Our target is a LytTr DNA-binding domain-containing protein from Spirosomataceae.

Target sequence: MTRTKYPESKEILCLQADVNYTIFHLIGGRKMISSSTLKRYVESPNFKSFLQINRGTLVNPNYIRKVISIGNQKHIILNNGQEVLVSRRRLTVLDNLKN

Starting nanobody, numbered sequentially along the chain: QVQLQESGGGLVQAGGSLRLSCAASERTSSIYTMGWFRQGPGKEREFAAAIFRRGGSTYYADSVKGRFTISRDNDKNTVYLQMNSLKPDDTAVYYCAAVRSDFIVIVGYYLDADYWGQGTQVTVSS

Folding the sequences together gives this model.
Amino acid sequence: MTRTKYPESKEILCLQADVNYTIFHLIGGRKMISSSTLKRYVESPNFKSFLQINRGTLVNPNYIRKVISIGNQKHIILNNGQEVLVSRRRLTVLDNLKN
Amino acid sequence: QVQLQESGGGLVQAGGSLRLSCAASERTSSIYTMGWFRQGPGKEREFAAAIFRRGGSTYYADSVKGRFTISRDNDKNTVYLQMNSLKPDDTAVYYCAAVRSDFIVIVGYYLDADYWGQGTQVTVSS
């Protein structure tokens, strides 16, 4: 059996752009890097359940621990403790969150 | 299957340079992303550098960026790691890895590589 091209979505907390690369933040503190840009994954059917909360970050809503407000800005906190700013243009993506 | 053999390790003074080679028994270009990992004394194996299977594209750990350069010679099925400005903290066994993927692990669990070399020791003295 060949190794998979992508980790399973249940293993992925978020995808983060790094210039022309995409960093996959996985459960257990693991990280993988892809030579593809974030745009490829934003456009992929495999990630349609993920939320793009800013230009550089695509999050798995199943790993959002909480949403906090700091002044007029919203931040998400992922289960691994990462804090990510929700861009002003994308605040409405939070309206679709499910428990 | 693919056998990987590292060479070029040795003892070098801090500030010096070494070039590691990883010879593959079969063609790896366009099939395998190739990576260098290292394991220092009492430490876990960690990512150092990768060259993705689509050629040309490279990625480096922050600790080596600017000092190390990974390259590939497709005619010789060989991957190189040019290590400049070496520091004592670079002392480690360096392992070559081949991964049949556009992905490579950079932090954490390293069992995803399809093939590993035997390792070559690099020792950097002060």

Every structure and outcome here comes from computation, with nothing measured at the bench.

## Mutant 1: CDR3 positions 105 and 111

We begin by changing the binder's valine 105 to isoleucine and leucine 111 to glycine. Val105 rests on target Met32; Leu111 has no lasting contact.

This form is predicted to grip the target about as tightly, so the starting sequence remains our working design. Ile105 still meets Met32 and Gly111 stays clear, although binder Phe52 loses touch with target Ile33. The extra carbon at 105 apparently adds little.

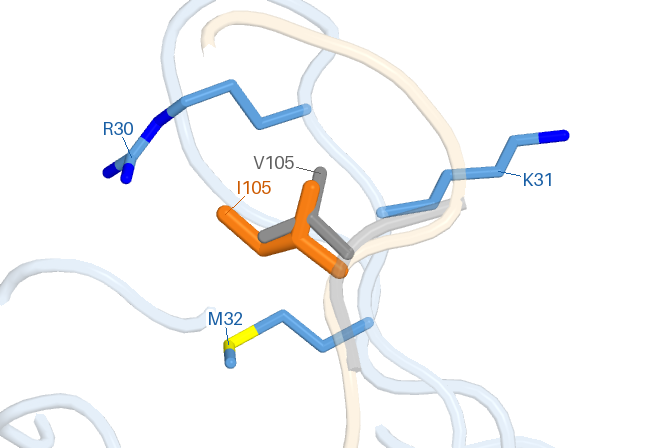
Valine 105 to isoleucine near target Arg30, Lys31 and Met32, with the old side chain gray, the new one orange and target residues blue. These views use one predicted model apiece and draw its polar contacts as dashes; a bond that most other predictions lack is treated as absent in the text.

## Mutant 2: Two aromatics and an acid

Now we change tyrosine 59 to glutamate, phenylalanine 103 to tryptophan and aspartate 112 to alanine. In CDR2, Tyr59 hydrogen-bonds to target Asp18 and lies against Tyr21 and Ile33. In CDR3, Phe103 nestles among target Tyr6, Phe24, Met32 and Ser34, while Asp112 grazes Arg3.

The combination is predicted to be strongly unfavorable for binding. No reliable pose emerges. Glutamate might repel target Asp18, and tryptophan might crowd its site.

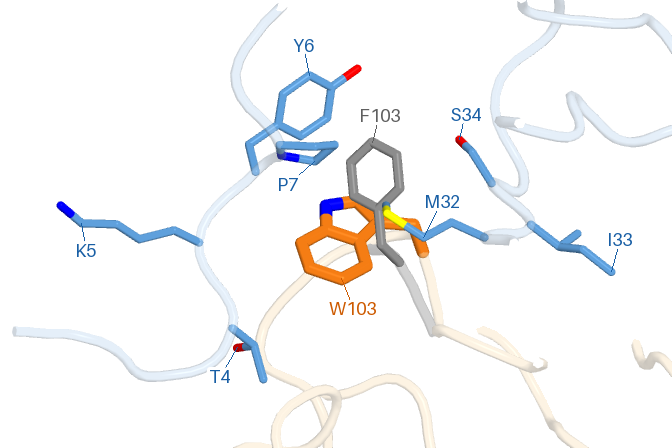
Phenylalanine 103 to tryptophan, near target Tyr6, Met32 and Ser34.

## Mutant 3: CDR3 positions 104 and 114

Next come isoleucine 104 to proline and aspartate 114 to phenylalanine. Ile104 hydrogen-bonds backbone to backbone with target Ile33, and Asp114 leans on target Arg3.

These changes seem to hurt predicted binding badly, leaving the complex unresolved. Proline lacks an amide hydrogen and could disrupt CDR3's pairing with the target strand.

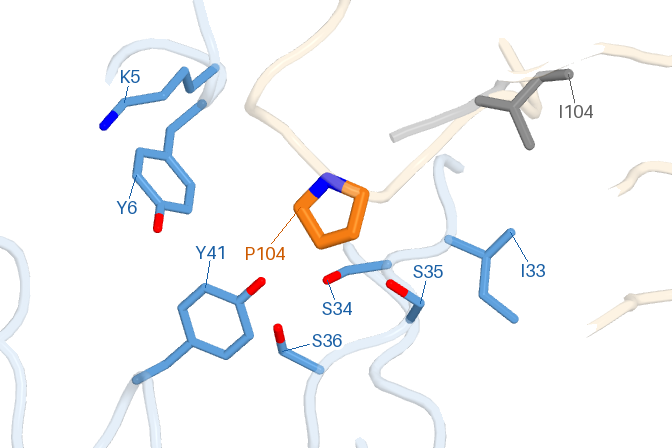
Isoleucine 104 to proline, overlaid on the earlier pose near target Ile33 and Ser34.

## Mutant 4: Positions 52 and 106

We change phenylalanine 52 to aspartate and isoleucine 106 to glutamine. Phe52, in CDR2, covers target Tyr21, Ile33, Ser34 and Ser35. Ile106 pairs with the backbone of target Lys31 and presses against Lys31 and Ile33.

This form is expected to grip far less tightly, and it cannot be placed reliably. Polar groups probably make poor replacements for hydrophobic cover around target Ile33.

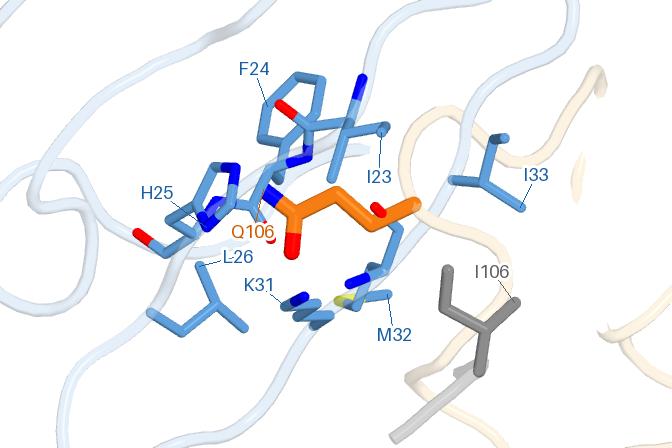
Isoleucine 106 to glutamine, overlaid on the earlier pose near target Lys31 and Ile33.

## Mutant 5: Positions 52 and 107

Here phenylalanine 52 goes to valine and valine 107 to threonine. Phe52 contacts target Tyr21 and the stretch from Ile33 to Ser35; Val107 meets target Lys31 through packing and a backbone hydrogen bond.

The pair is computed to be very unfavorable, with no dependable pose. Valine may be too short to replace the ring, though threonine could share the blame.

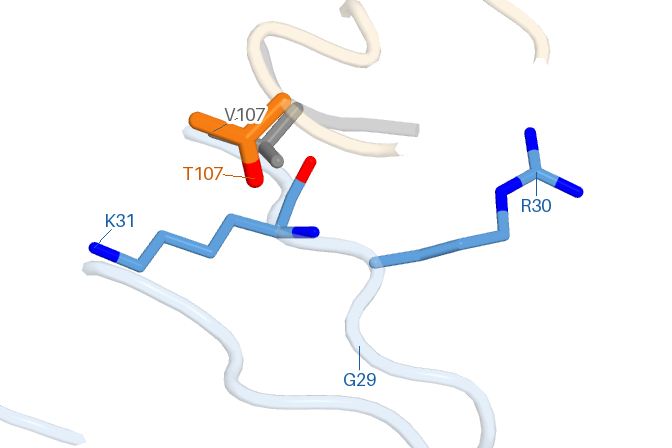
Valine 107 to threonine, beside target Gly29, Arg30 and Lys31.

## Mutant 6: Positions 54, 57 and 106

We change arginine 54 to tyrosine, serine 57 to isoleucine and isoleucine 106 to methionine. Arg54 has no regular partner, Ser57 brushes target Tyr21 and Ser35, and Ile106 lies on target Lys31 and Ile33.

This set seems to damage modelled binding severely. The pose is uncertain, but bulk at 57 or a more flexible chain at 106 could spoil the fit.

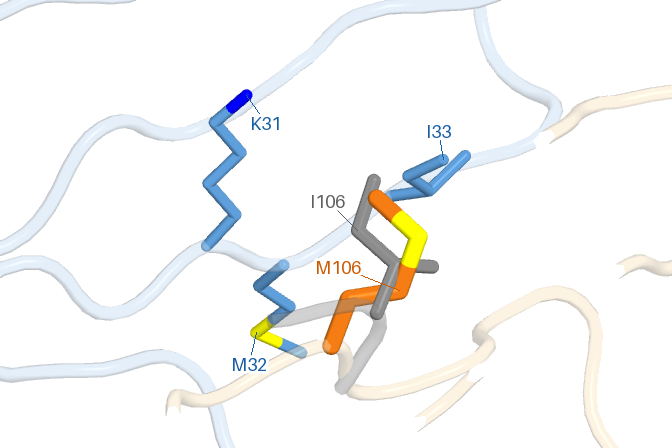
Isoleucine 106 to methionine, beside target Lys31, Met32 and Ile33.

## Mutant 7: Positions 52, 59 and 101

Now phenylalanine 52 goes to serine, tyrosine 59 to valine and serine 101 to asparagine. Both rings touch target Tyr21 and Ile33, while Ser101 skims target Thr4.

This form is predicted to hold on far less tightly. No clear arrangement appears, plausibly because CDR2 gives up so much packing surface.

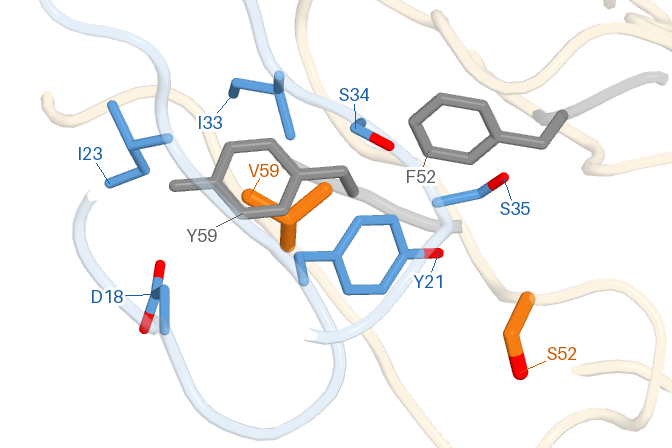
Tyrosine 59 to valine and phenylalanine 52 to serine, near target Asp18, Tyr21 and Ile33.

## Mutant 8: Positions 57, 58 and 103

We change serine 57 to aspartate, threonine 58 to leucine and phenylalanine 103 to glutamine. Ser57 grazes target Tyr21, to which Thr58's backbone hydrogen-bonds. Phe103 occupies the patch around target Phe24.

The trio is strongly unfavorable for predicted binding and yields no trustworthy pose. Glutamine may suit that greasy patch poorly, though the CDR2 changes could also matter.

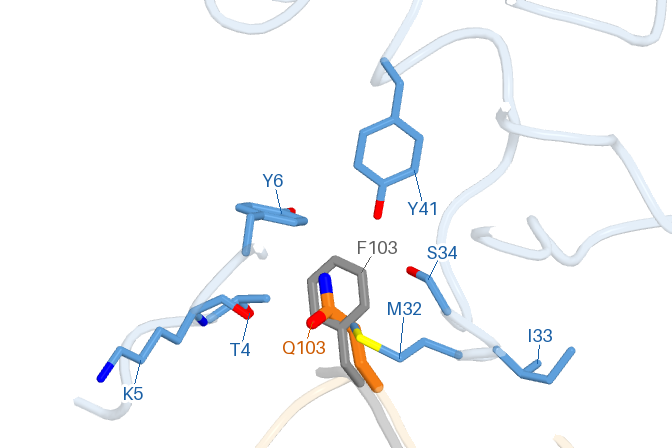
Phenylalanine 103 to glutamine, near target Tyr6, Met32 and Ser34.

## Mutant 9: The two phenylalanines

Next are phenylalanine 52 to tyrosine and phenylalanine 103 to isoleucine. The original rings both touch target Ser34, with Phe52 also reaching Tyr21 and Phe103 reaching Phe24.

These changes seem to hurt predicted binding, and the pose is again unsettled. Even an added hydroxyl or a branch near the backbone may upset the packing.

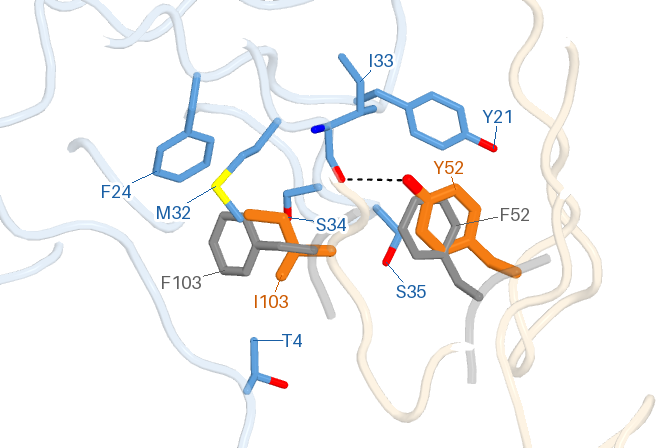
Phenylalanine 103 to isoleucine and phenylalanine 52 to tyrosine, near target Tyr21, Phe24 and Ser34.

## Mutant 10: The same positions again

This time phenylalanine 52 goes to isoleucine and phenylalanine 103 to proline, replacing the rings that cover target Tyr21 and Phe24, respectively.

This form is expected to grip much less tightly, without a convincing pose. Losing both broad hydrophobic faces is a likely cause.

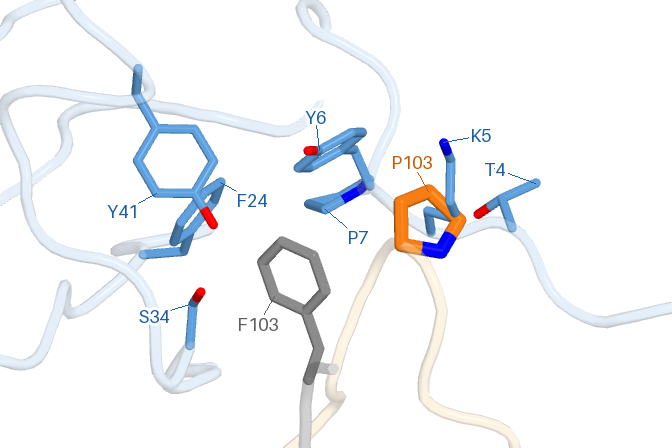
Phenylalanine 103 to proline, overlaid on the earlier pose near target Tyr6, Phe24 and Ser34.

## Mutant 11: CDR3 positions 102 and 108

We change aspartate 102 to serine and glycine 108 to leucine. Asp102 lightly touches target Ile33 through Ser35, and Gly108 brushes target Arg30.

The pair is computed to be highly unfavorable, and its placement is unclear. Such faint contacts don't explain that; perhaps the loop needs the acid or glycine's flexibility.

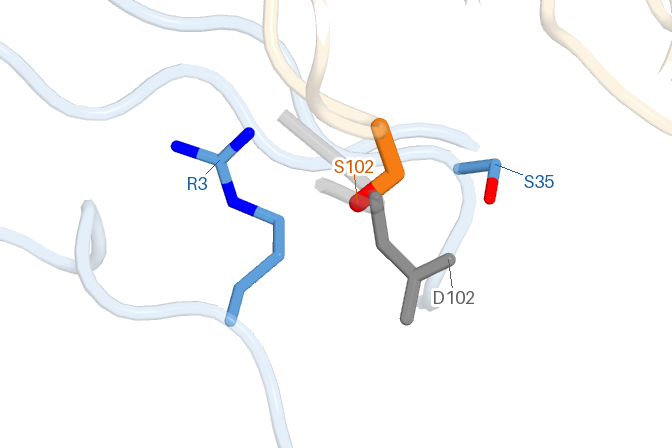
Aspartate 102 to serine, with target Arg3 and Ser35.

## Mutant 12: CDR3 positions 107 and 110

Now valine 107 goes to alanine and tyrosine 110 to aspartate. Val107 packs and backbone-pairs with target Lys31; Tyr110 has no persistent contact.

These changes seem to help predicted binding, and this becomes the working design. Ala107 keeps both interactions and Asp110 finds no partner, so the contacts don't explain the gain. A smaller side chain may fit better, or added negative charge may complement the target's basic residues.

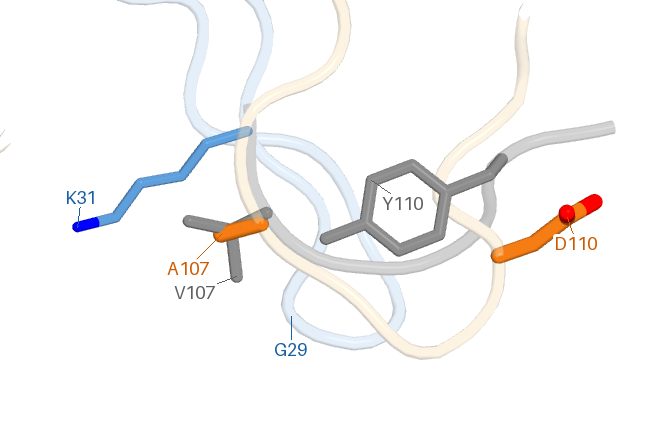
Valine 107 to alanine and tyrosine 110 to aspartate, with target Gly29 and Lys31.

## Mutant 13: CDR3 positions 103 and 105

We change phenylalanine 103 to leucine and valine 105 to glutamine. Both touch target Met32, and Phe103 also meets Tyr6, Phe24 and Ser34.

This form is predicted to grip more tightly, and we carry both changes forward. Leu103 keeps the ring's partners and adds target Ile33, while Gln105 stays on Met32. Leucine may fit the patch more snugly, but we can't separate its contribution from glutamine's.

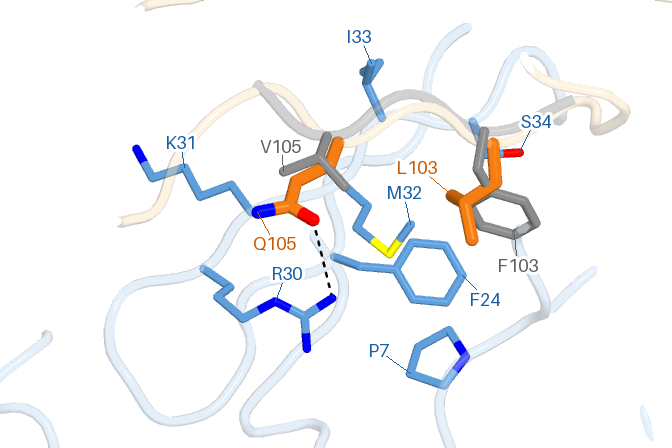
Phenylalanine 103 to leucine and valine 105 to glutamine, near target Phe24, Met32 and Ile33.

## Mutant 14: Positions 31, 100 and 109

Next, isoleucine 31 in CDR1 goes to threonine, arginine 100 to aspartate and tyrosine 109 to proline. Arg100 sits near target Arg3, positive beside positive; the others make no stable contact.

The set is favorable for predicted binding and joins the working design. Thr31 and Asp100 have no steady partners, while Pro109 grazes target Gly28 and Arg30. Binder Ile106 gains target Met32, and binder Asp114 loses a hydrogen bond to target Arg3's backbone. Relieved repulsion is a plausible reason, though proline might also steady the loop.

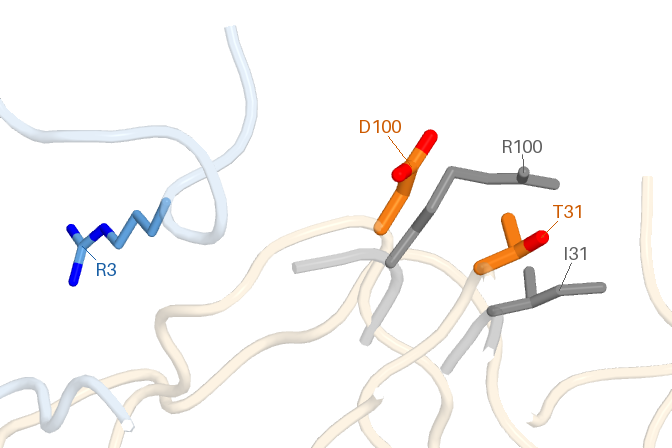
Arginine 100 to aspartate and isoleucine 31 to threonine, with target Arg3.

## Mutant 15: CDR3 positions 99 and 111

We change valine 99 to isoleucine and leucine 111 to tyrosine. Val99 rests against target Thr4; Leu111 lacks a regular partner.

These changes seem hardly to matter for predicted binding, so we leave them behind. Ile99 only skims Thr4 and Tyr111 stays clear. Binder Ile106 loses target Met32, and binder Asp114 loses a hydrogen bond to Thr4, suggesting that neither contact is essential.

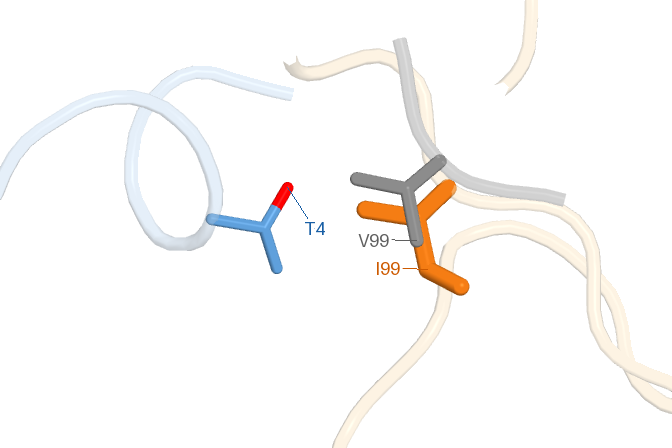
Valine 99 to isoleucine, beside target Thr4.

## Mutant 16: Positions 107 and 110 again

Now alanine 107 goes to isoleucine and aspartate 110 to tryptophan. Ala107 packs and backbone-pairs with target Lys31, while Asp110 has no lasting contact.

This form is expected to grip far less tightly, and we discard it. Ile107 preserves both interactions and Trp110 gains none, so the contacts offer no explanation. Together with mutant 12, this suggests a preference for a small 107, an acidic 110, or both.

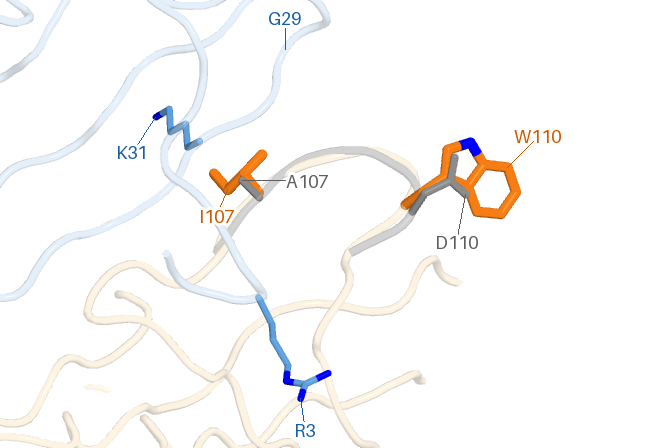
Alanine 107 to isoleucine and aspartate 110 to tryptophan, with target Arg3, Gly29 and Lys31.

## Mutant 17: CDR1 and CDR2

We change serine 29 to valine, arginine 54 to lysine and glycine 55 to arginine. None consistently touches the target.

The trio is roughly neutral for predicted binding, and the working design stands. The new residues also stay off the interface, which probably explains the tolerance, although binder Asp102 loses a salt bridge to target Arg40.

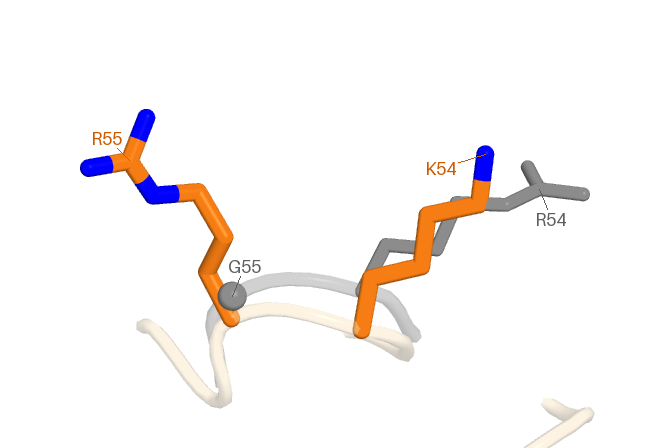
Glycine 55 to arginine and arginine 54 to lysine, with no target residue near enough to draw.

## Mutant 18: Positions 59, 103 and 114

Here tyrosine 59 goes to isoleucine, leucine 103 to proline and aspartate 114 to leucine. Tyr59 and Asp114 hydrogen-bond to target Asp18 and Thr4, respectively, and Leu103 fills the patch around target Phe24.

These changes seem to hurt modelled binding, so we drop them. Both hydrogen bonds vanish, though Ile59 still touches target Tyr21 and Ile33. Pro103 loses target Phe24 and Ile33, and binder Phe52 loses Ser34. Binder Asp102 gives up target Ser35 and Arg40, joining Asp100 in backbone bonds to target Arg3, while binder Arg53 reaches target Thr2. These new contacts apparently cannot offset the losses.

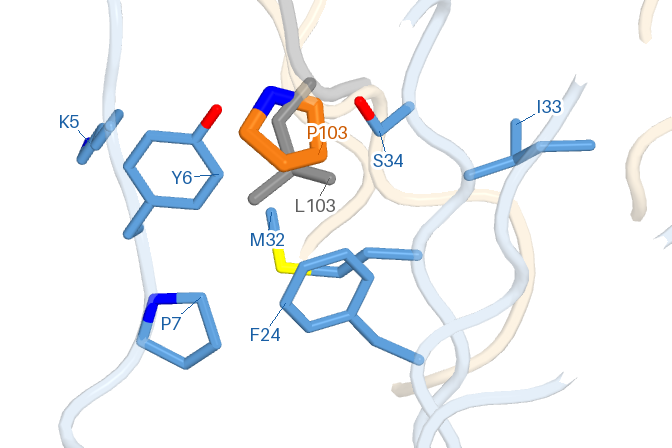
Leucine 103 to proline, near target Tyr6, Phe24, Met32 and Ile33.

## Mutant 19: Positions 59 and 102

We change tyrosine 59 to phenylalanine and aspartate 102 to glutamate. Tyr59 hydrogen-bonds to target Asp18 and covers Tyr21 and Ile33. Asp102 pairs with target Ser35's backbone and forms the salt bridge to Arg40.

This form is predicted to grip about as tightly, and we keep the working design. Phe59 retains the packing but loses the hydrogen bond. Glu102 preserves aspartate's interactions and adds hydrogen bonds to target Tyr6 and Ser36. Either the hydroxyl is dispensable or the changes offset each other.

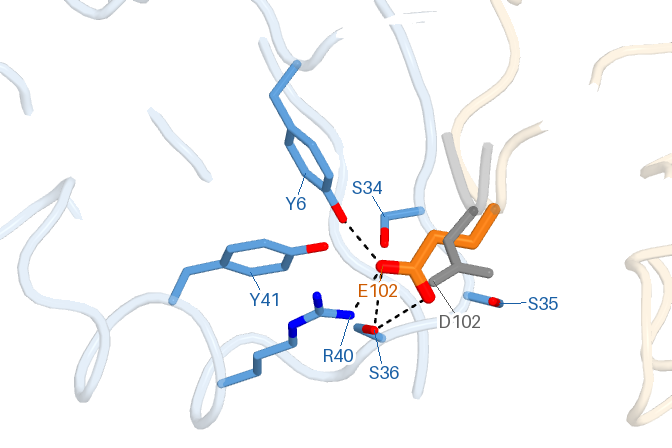
Aspartate 102 to glutamate, near target Tyr6, Ser35, Ser36 and Arg40.

## What the predictions favor

Our best design is mutant 14, which also carries the changes from mutants 12 and 13. It has a confidently modelled interface and far better predicted binding than the start.

Final sequence: QVQLQESGGGLVQAGGSLRLSCAASERTSSTYTMGWFRQGPGKEREFAAAIFRRGGSTYYADSVKGRFTISRDNDKNTVYLQMNSLKPDDTAVYYCAAVDSDLIQIAGPDLDADYWGQGTQVTVSS

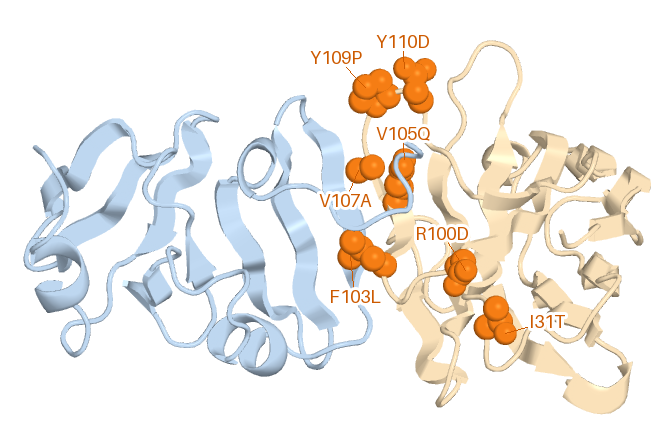
The final complex, with the target pale blue, the binder pale orange and side chains that differ from the start as orange spheres.

The predictions favor a CDR3 that runs along the target's strand, with binder positions 104, 106 and 107 making backbone bonds to target Ile33 and Lys31. They favor leucine at 103 against target Tyr6, Phe24 and Met32, isoleucine at 106 over target Ile33, and an acid at 102 facing target Arg40. A small 107 paired with an acidic 110 does well, and 105 accepts polar or hydrophobic side chains.

In CDR2, they favor phenylalanine at 52 and an aromatic ring at 59 over target Tyr21, with binder Ser57 and Thr58 alongside.

They argue against positive charge near target Arg3, proline at 103 or 104, polar replacements at 52, 103 or 106, and bulky residues at 107 and 110 together. Since every mutant combines changes, each single-position preference remains an inference.